The target was a CSN8/PSMD8/EIF3K domain-containing protein from Rhynchospora, possibly a single domain of it.

Target sequence: MVSDGAHFYDIAQTAQKEKCFLLPHVDVGREREKSLSCEIRKLGATMDLSQLHNALSSQSFDKVADICDELILHVASTGVGYQEEWPYAIHLLGHLYINDLNSARFLWKSVPQSIKEARPELVAAWKIGQCLWTKDYAGVYNAVQGFDWSPETSGIVTSFLENYRKKMFDLLTFAYSTIIISDVAHFMGMSEEDATKYAVEHGWSLDVPSKMLTVEKPKITTEQKVDSSKLQRLTEFVFHLEN

Starting minibinder: SLKEEVYKMLEKRKKELEEKGYDFDSFSDPDGSSLDRAWYNLYLLMKFAEEGKYDFVKEILTN

This is the structural model for those sequences.
């Protein structure tokens, strides 16, 4: 399936280098009487968000990005101005949900500035994306929790954050044999009380006098102790997508 | 093949965008231009082609 994924990203860099010219600008092969595709484009002139709404209501958040990507391509092909009605915040969150940061960045750049200025929820969603781009893992929690998400977006945002915490907890499980409660709370974006409860529910042991948690390792030999700088690099690897 | 046909179409579309004065290093004005959107659409089509969805990509490019 994938043969030239890395080459795809080089295409953008090669175009950046452009140097020459030119040429045959004549595209006379485009024929408007092309059959069913033309008819489908005309019928799609009205934006149909029913598949998106179905995915949101069934909590199939992993499908949101592809649904929006396909629809925006259809709508754009009609030539009708769609930008004022397009669900940018949901589309952006869909990309973040599947950890597709390149798509999220391209979408953000494609949004008219006037729409960004008019939609605080879209800006809040991009703040999450910015944190992921800059590897500010604690900032992700602040970006999510610092905005009052609409009913339409709250489901995907909540599920995103649950997945994010689980990934972080898995990293801690691989990286530590013991860890201070306050550090777990910091990495997990929660209170010390909630972090302790979460860790104990996952089989970790608490030493109350020292406020240390002993990590419950899987039955598989995996990794040894890892210092904080290695955890930071692992977090960057897991959450940083080049796609 | 369909794959080869799709990638040829994508390259043609890319060249058409470049001929409109688009500078890949510079979106010379604020974000959200029609060229920004056109490049986003091309990016999405290339992503779908990398996923093997050649019929879909061809449909979009020929309408």

All structures and binding effects described here were computed rather than measured, so experiments might tell a different story.

The first variant, L44F in the binder's second helix, was predicted to bind much more weakly than the starting design, which remained the parent sequence (the best so far, on which each substitution was made). Leucine had rested against the target's D69 and L73. Phenylalanine kept D69 but left L73 for H95 and S103, the binder shifted, and its Y40 lost a hydrogen bond to the target's H91. The rigid ring probably could not fit where the leucine had sat.

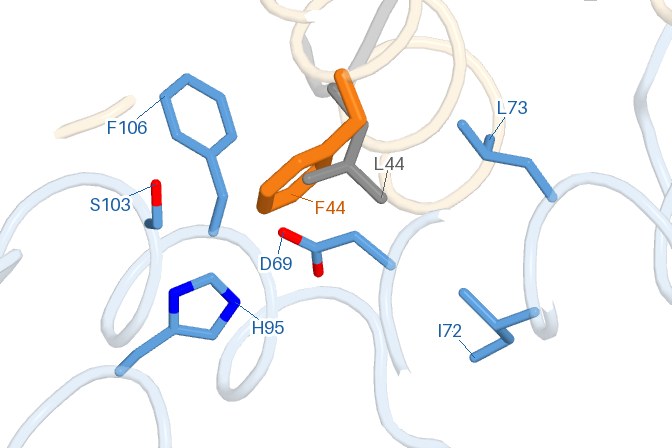
L44F beside target D69, L73, H95 and S103, with the old side chain in gray, the new one in orange and target residues in blue. The close-ups each come from a single predicted structure, whose polar contacts are dashed; a bond that most other predictions lack is treated as absent in the text.

N41D, one turn earlier in that helix, left predicted binding about the same. Aspartate, close to asparagine in shape, lay against the target's L73 just as the amide had. As the binder moved, its R37 gained a hydrogen bond to the target's Y82 and lost touch with S110, to no net advantage.

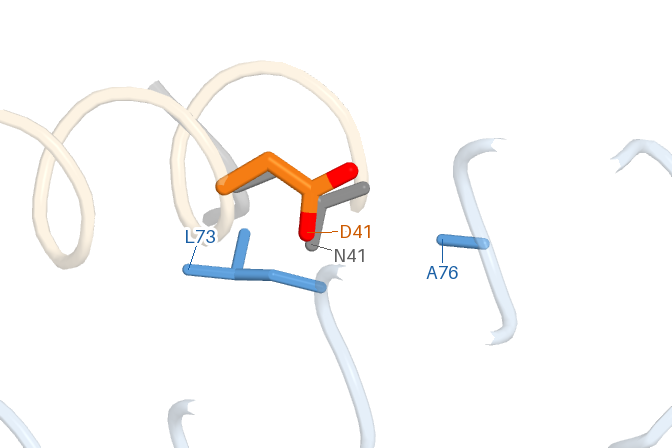
N41D with the target's L73 and A76.

Y40W, also in the second helix, was predicted to diminish binding. Tyrosine had formed hydrogen bonds with the target's H91 and H95 while nestling against F106, L107 and S110. In a shifted pose, tryptophan kept those last contacts and added S103, but bonded to neither histidine. A larger aromatic surface apparently could not replace a well-placed hydroxyl.

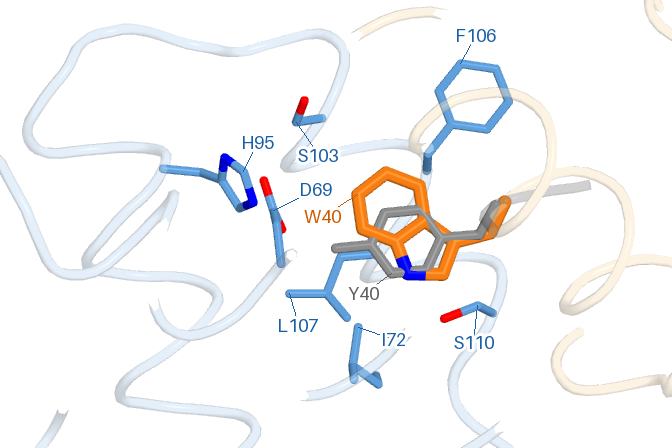
Y40W among target H95, S103, F106, L107 and S110.

With D36N, predicted binding was essentially unchanged. Both side chains leaned on the target's K109 from the second helix, although the pose moved. This suggested that the contact did not depend on a negative charge.

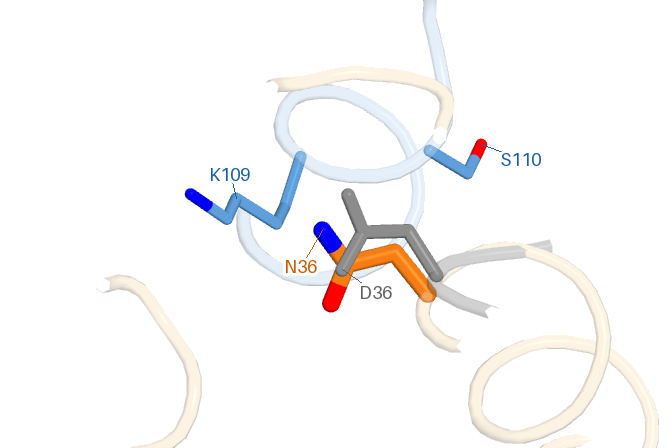
D36N next to the target's K109 and S110.

E16Q, in the first helix, scored level with the parent sequence. Neither glutamate nor glutamine made lasting contact with the target. The binder settled differently and its Y43 gained a hydrogen bond to the backbone of target S103, without evident benefit.

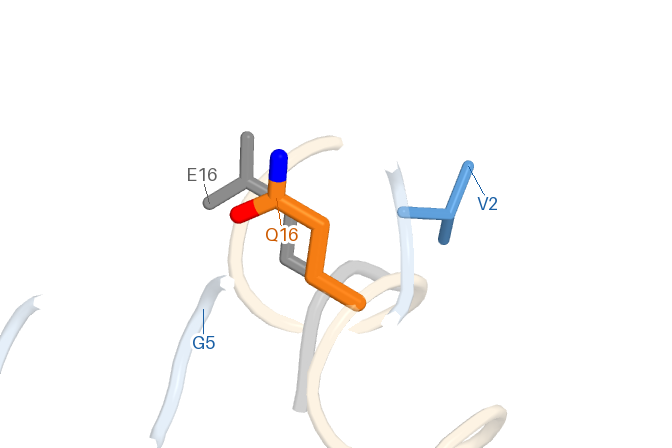
E16Q with target V2 and G5, the old binder overlaid on the new pose.

The R37S variant was predicted to bind about as tightly as the parent sequence. From the second helix, arginine had stretched along the target's Q83 and S110, whereas the short serine only grazed these and Y9 in an adjusted pose. The long side chain therefore seemed dispensable.

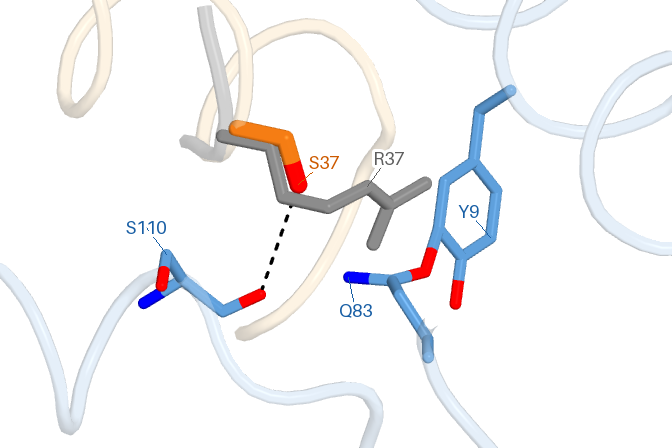
R37S near target Y9, Q83 and S110, with the old binder superimposed on the new pose.

F48H, farther along that helix, made no appreciable difference to predicted binding. Phenylalanine had covered the target's D69, E70 and L73, and histidine retained only the acidic pair. The pose shifted, and the binder's Y43 again bonded to the backbone of target S103. A polar ring was presumably an acceptable neighbor for these carboxylates.

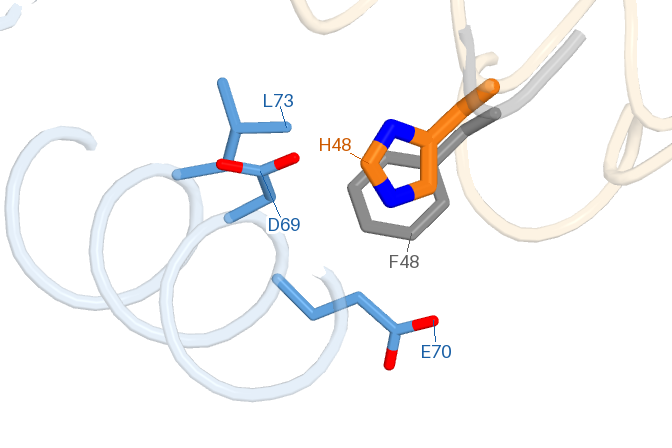
F48H against target D69, E70 and L73, with the old binder laid over the new pose.

Predicted binding also held steady with M46K. Although it belonged to the second helix, this position had no persistent target contact as methionine or as lysine. The pose changed somewhat, but the added charge found no partner on the target.

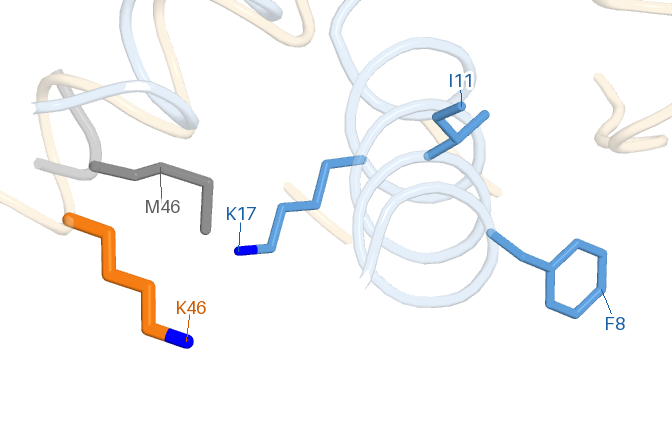
M46K with the target's F8, I11 and K17.

For I60F, in the third helix, predicted binding was weaker. Isoleucine had sat against the target's L73 and H74, while phenylalanine kept L73 and traded H74 for L22 and S77. The binder was displaced, its R37 parted from target S110, and its Y40 lost the hydrogen bond to target H91. As at position 44, extra bulk beside L73 appeared to disturb contacts some distance away.

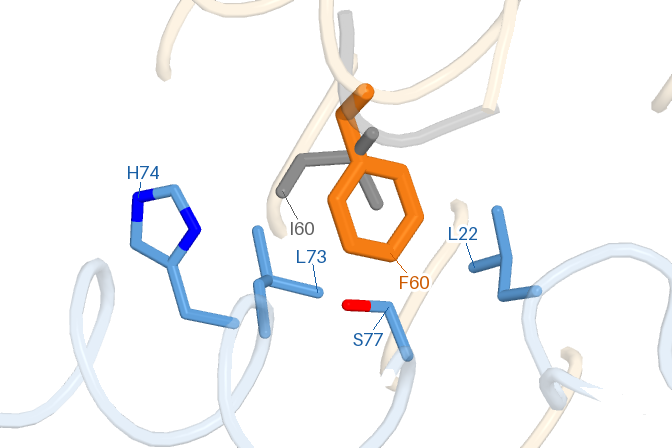
I60F among the target's L22, L73, H74 and S77.

G32D, in the loop before the second helix, scored about the same as the parent sequence. Glycine had made a backbone-to-backbone hydrogen bond with the target's K109. Aspartate only brushed that lysine, and the binder adopted a different pose, so the even outcome said little about what the original bond was worth.

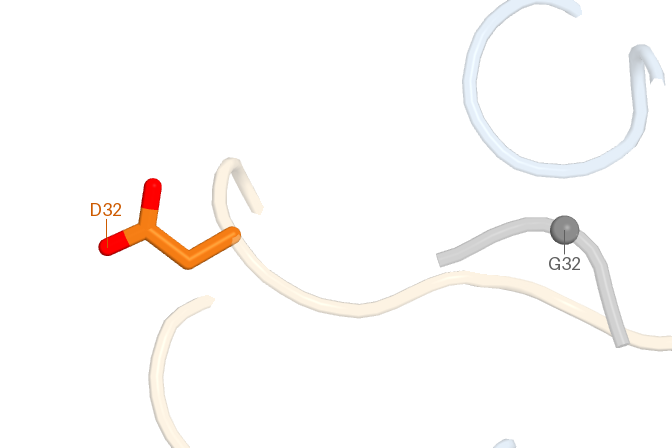
G32D with the old binder overlaid on the new pose and no target residue near enough to draw.

L44Y was predicted to diminish binding sharply. Where leucine had fitted against the target's D69 and L73, no contacts could be assigned to tyrosine, because the binder could not be placed reliably. Taken with L44F, this suggested that the site had too little room for an aromatic ring, with or without a hydroxyl.

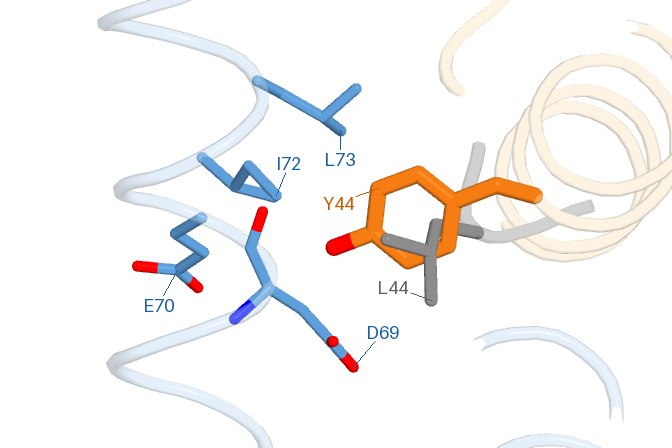
L44Y with target D69, E70, I72 and L73.

The neighboring substitution Y43H was predicted to boost binding, and this variant became the parent sequence. Like tyrosine, histidine touched the target's N102, S103 and F106 and donated or accepted a hydrogen bond at S103. The pose shifted, and the binder's K47 lost its own bond to that serine. The contacts alone did not explain the gain, though a smaller polar ring may have sat more comfortably there.

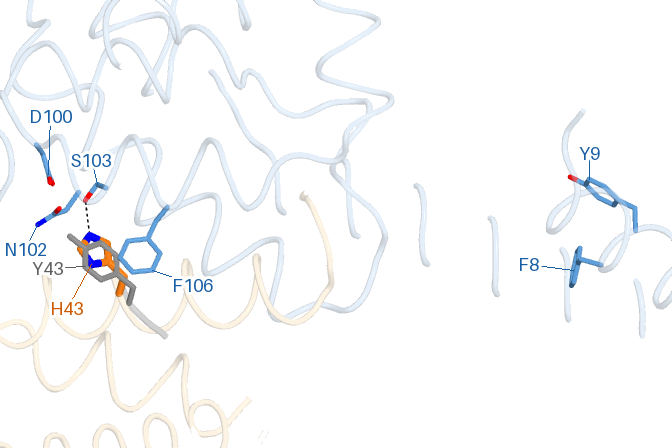
Y43H beside the target's D100, N102, S103 and F106.

F24V, in the loop after the first helix, scored on a par with the new parent sequence. Phenylalanine had lain against the target's R105 and F106. Valine kept the F106 contact and engaged R105 through a backbone hydrogen bond instead, while the binder's K47 recovered its bond to target S103. These bonds may have offset the loss of the ring.

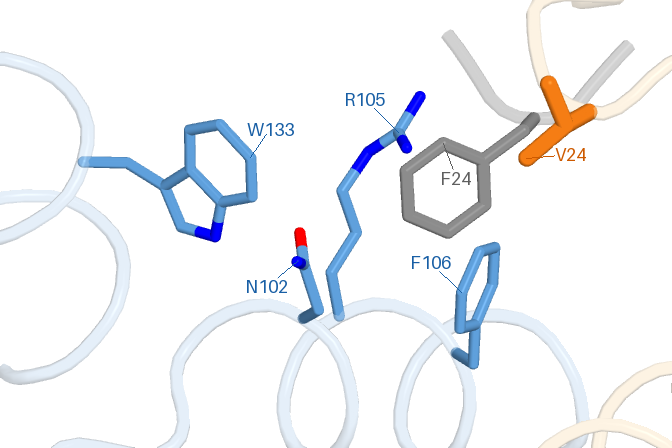
F24V with target N102, R105, F106 and W133.

When L44F was made again, now alongside H43, predicted binding was far weaker. The ring once more abandoned the target's L73 for H95 and S103 while retaining D69. In the shifted complex, the binder's Y40 lost both its hydrogen bond and its packing with target H91, and its R37 left target Q83. A smaller neighbor at position 43 evidently did not make room for phenylalanine.

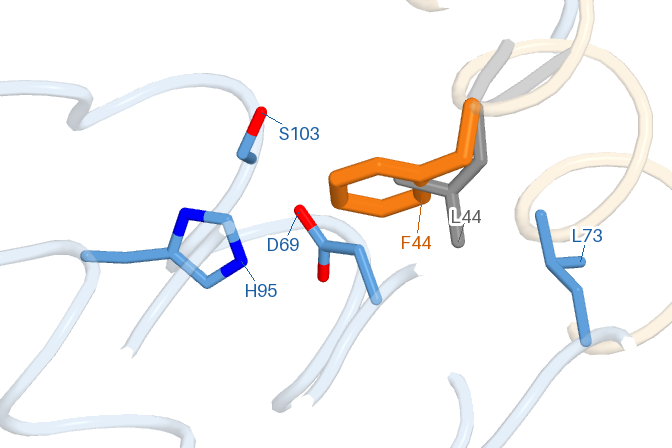
L44F among target D69, L73, H95 and S103, with the old binder superimposed on the new pose.

The loop substitution D31N had no clear effect on predicted binding. Asparagine stayed against the target's K109 but, being neutral, gave up the aspartate's salt bridges to K109 and K116. Meanwhile the binder's S26 gained a backbone hydrogen bond to K109, and its F27 met target W108. Either the salt bridges contributed little, as is common for exposed ion pairs, or the new contacts compensated.

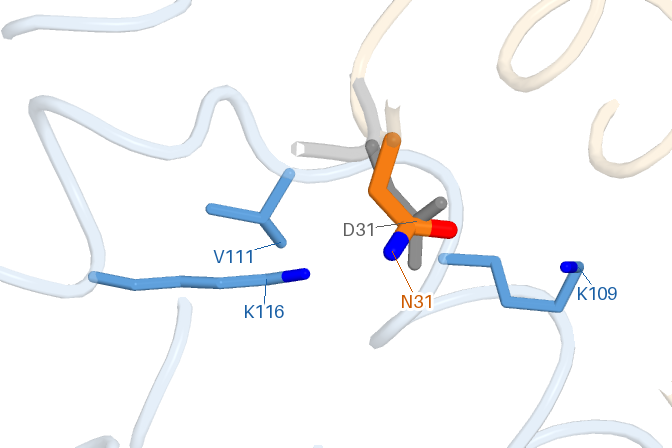
D31N with the target's K109, V111 and K116.

F24P was predicted to bind more tightly and was carried forward, together with H43, as the parent sequence. Proline preserved the contact with target F106 and replaced phenylalanine's packing against R105 with a backbone hydrogen bond. The binder's S26 gained a backbone bond to target K109, while its Y22 left that lysine, its D31 lost the salt bridge to it, and its Y40 drew away from target S110. Valine had made the same contacts at position 24 without a gain, and the S26 bond had also appeared with D31N. The advantage may instead have come from proline's ring restricting the loop to a suitable shape.

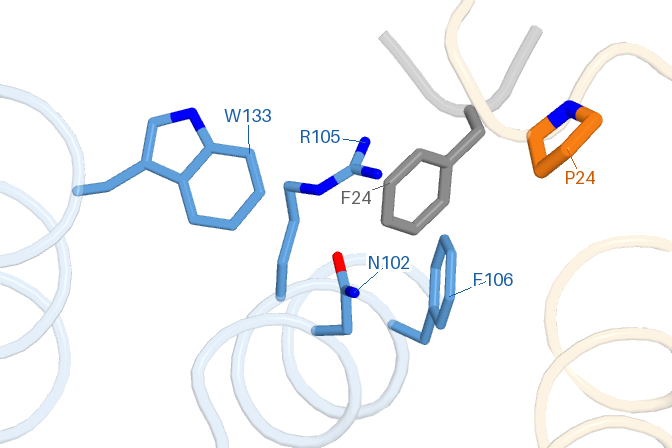
F24P next to target N102, R105, F106 and W133.

F48V scored neither clearly above nor below the parent sequence. Valine scarcely reached the target's E70 and L73 and lost the contact that phenylalanine had made with D69. The binder's Y40 regained target S110, while its E51 came near the like-charged target E70. Together with F48H, this implied that the large hydrophobic ring was not essential.

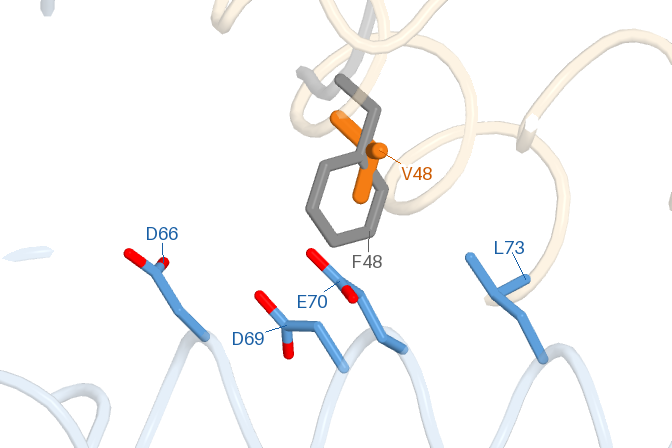
F48V with the target's D66, D69, E70 and L73.

D31S left predicted binding roughly where it was. Aspartate had touched the target's K109 and formed a salt bridge with K116, whereas serine merely skimmed V111, P112 and Q113. The binder's Y22, D23 and F27 took up K109 through a hydrogen bond, a backbone hydrogen bond and packing, respectively, and its P24 lost the bond to target R105. The loop seemed able to hold this lysine in several ways.

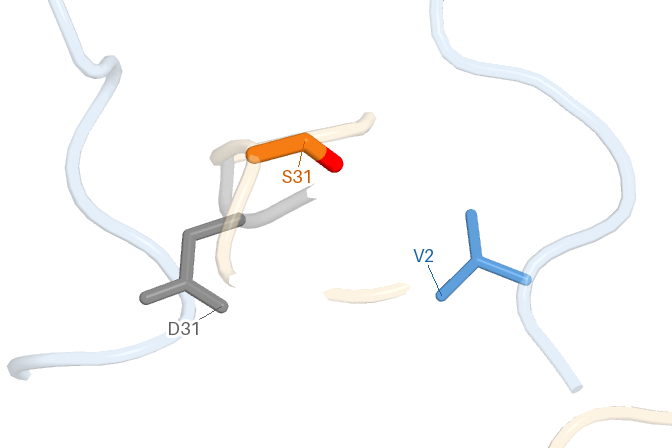
D31S with target V2, the old binder laid over the new pose.

The best design overall carried Y43H and F24P. It scored far above the starting design, and its interface was modelled with confidence.

Final sequence: SLKEEVYKMLEKRKKELEEKGYDPDSFSDPDGSSLDRAWYNLHLLMKFAEEGKYDFVKEILTN

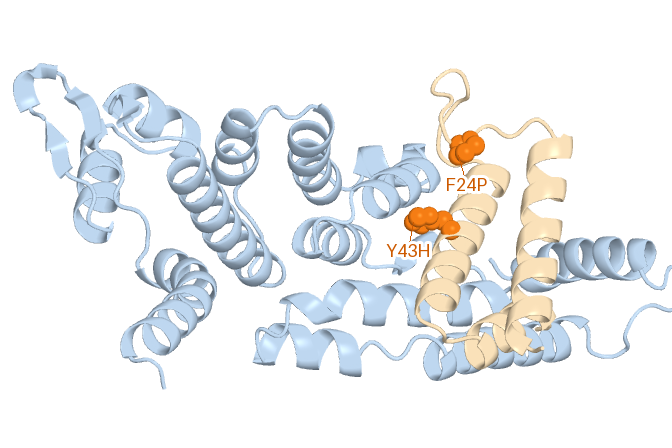
The whole final complex, with the target in pale blue, the binder in pale orange and the side chains that differ from the start as orange spheres.

For this target, the predictions favored an interface built around the binder's second helix. Position 40 was best served by tyrosine, with its ring against target F106 and L107 and its hydroxyl within reach of H91 and H95. Position 44 called for a moderately sized aliphatic side chain such as leucine against target D69 and L73, and isoleucine at position 60 suited target L73 and H74. Histidine was preferred to tyrosine at position 43, beside target S103 and F106, and proline was favored at loop position 24, beside target R105 and F106.

The binder's K47 formed salt bridges with target D69 and D100, its D25 paired with target R105, and its W39, L45 and F56 added hydrophobic contact, but none of these was varied. Binder positions 16, 31, 32, 36, 37, 41, 46 and 48 tolerated the substitutions tried, with no predicted gain. What the predictions argued against was added aromatic bulk at positions 40, 44 and 60, above all at 44. Every weaker-scoring variant that could be placed reliably had lost the hydrogen bond from binder position 40 to target H91, which suggested that a design should preserve the fit that allows it.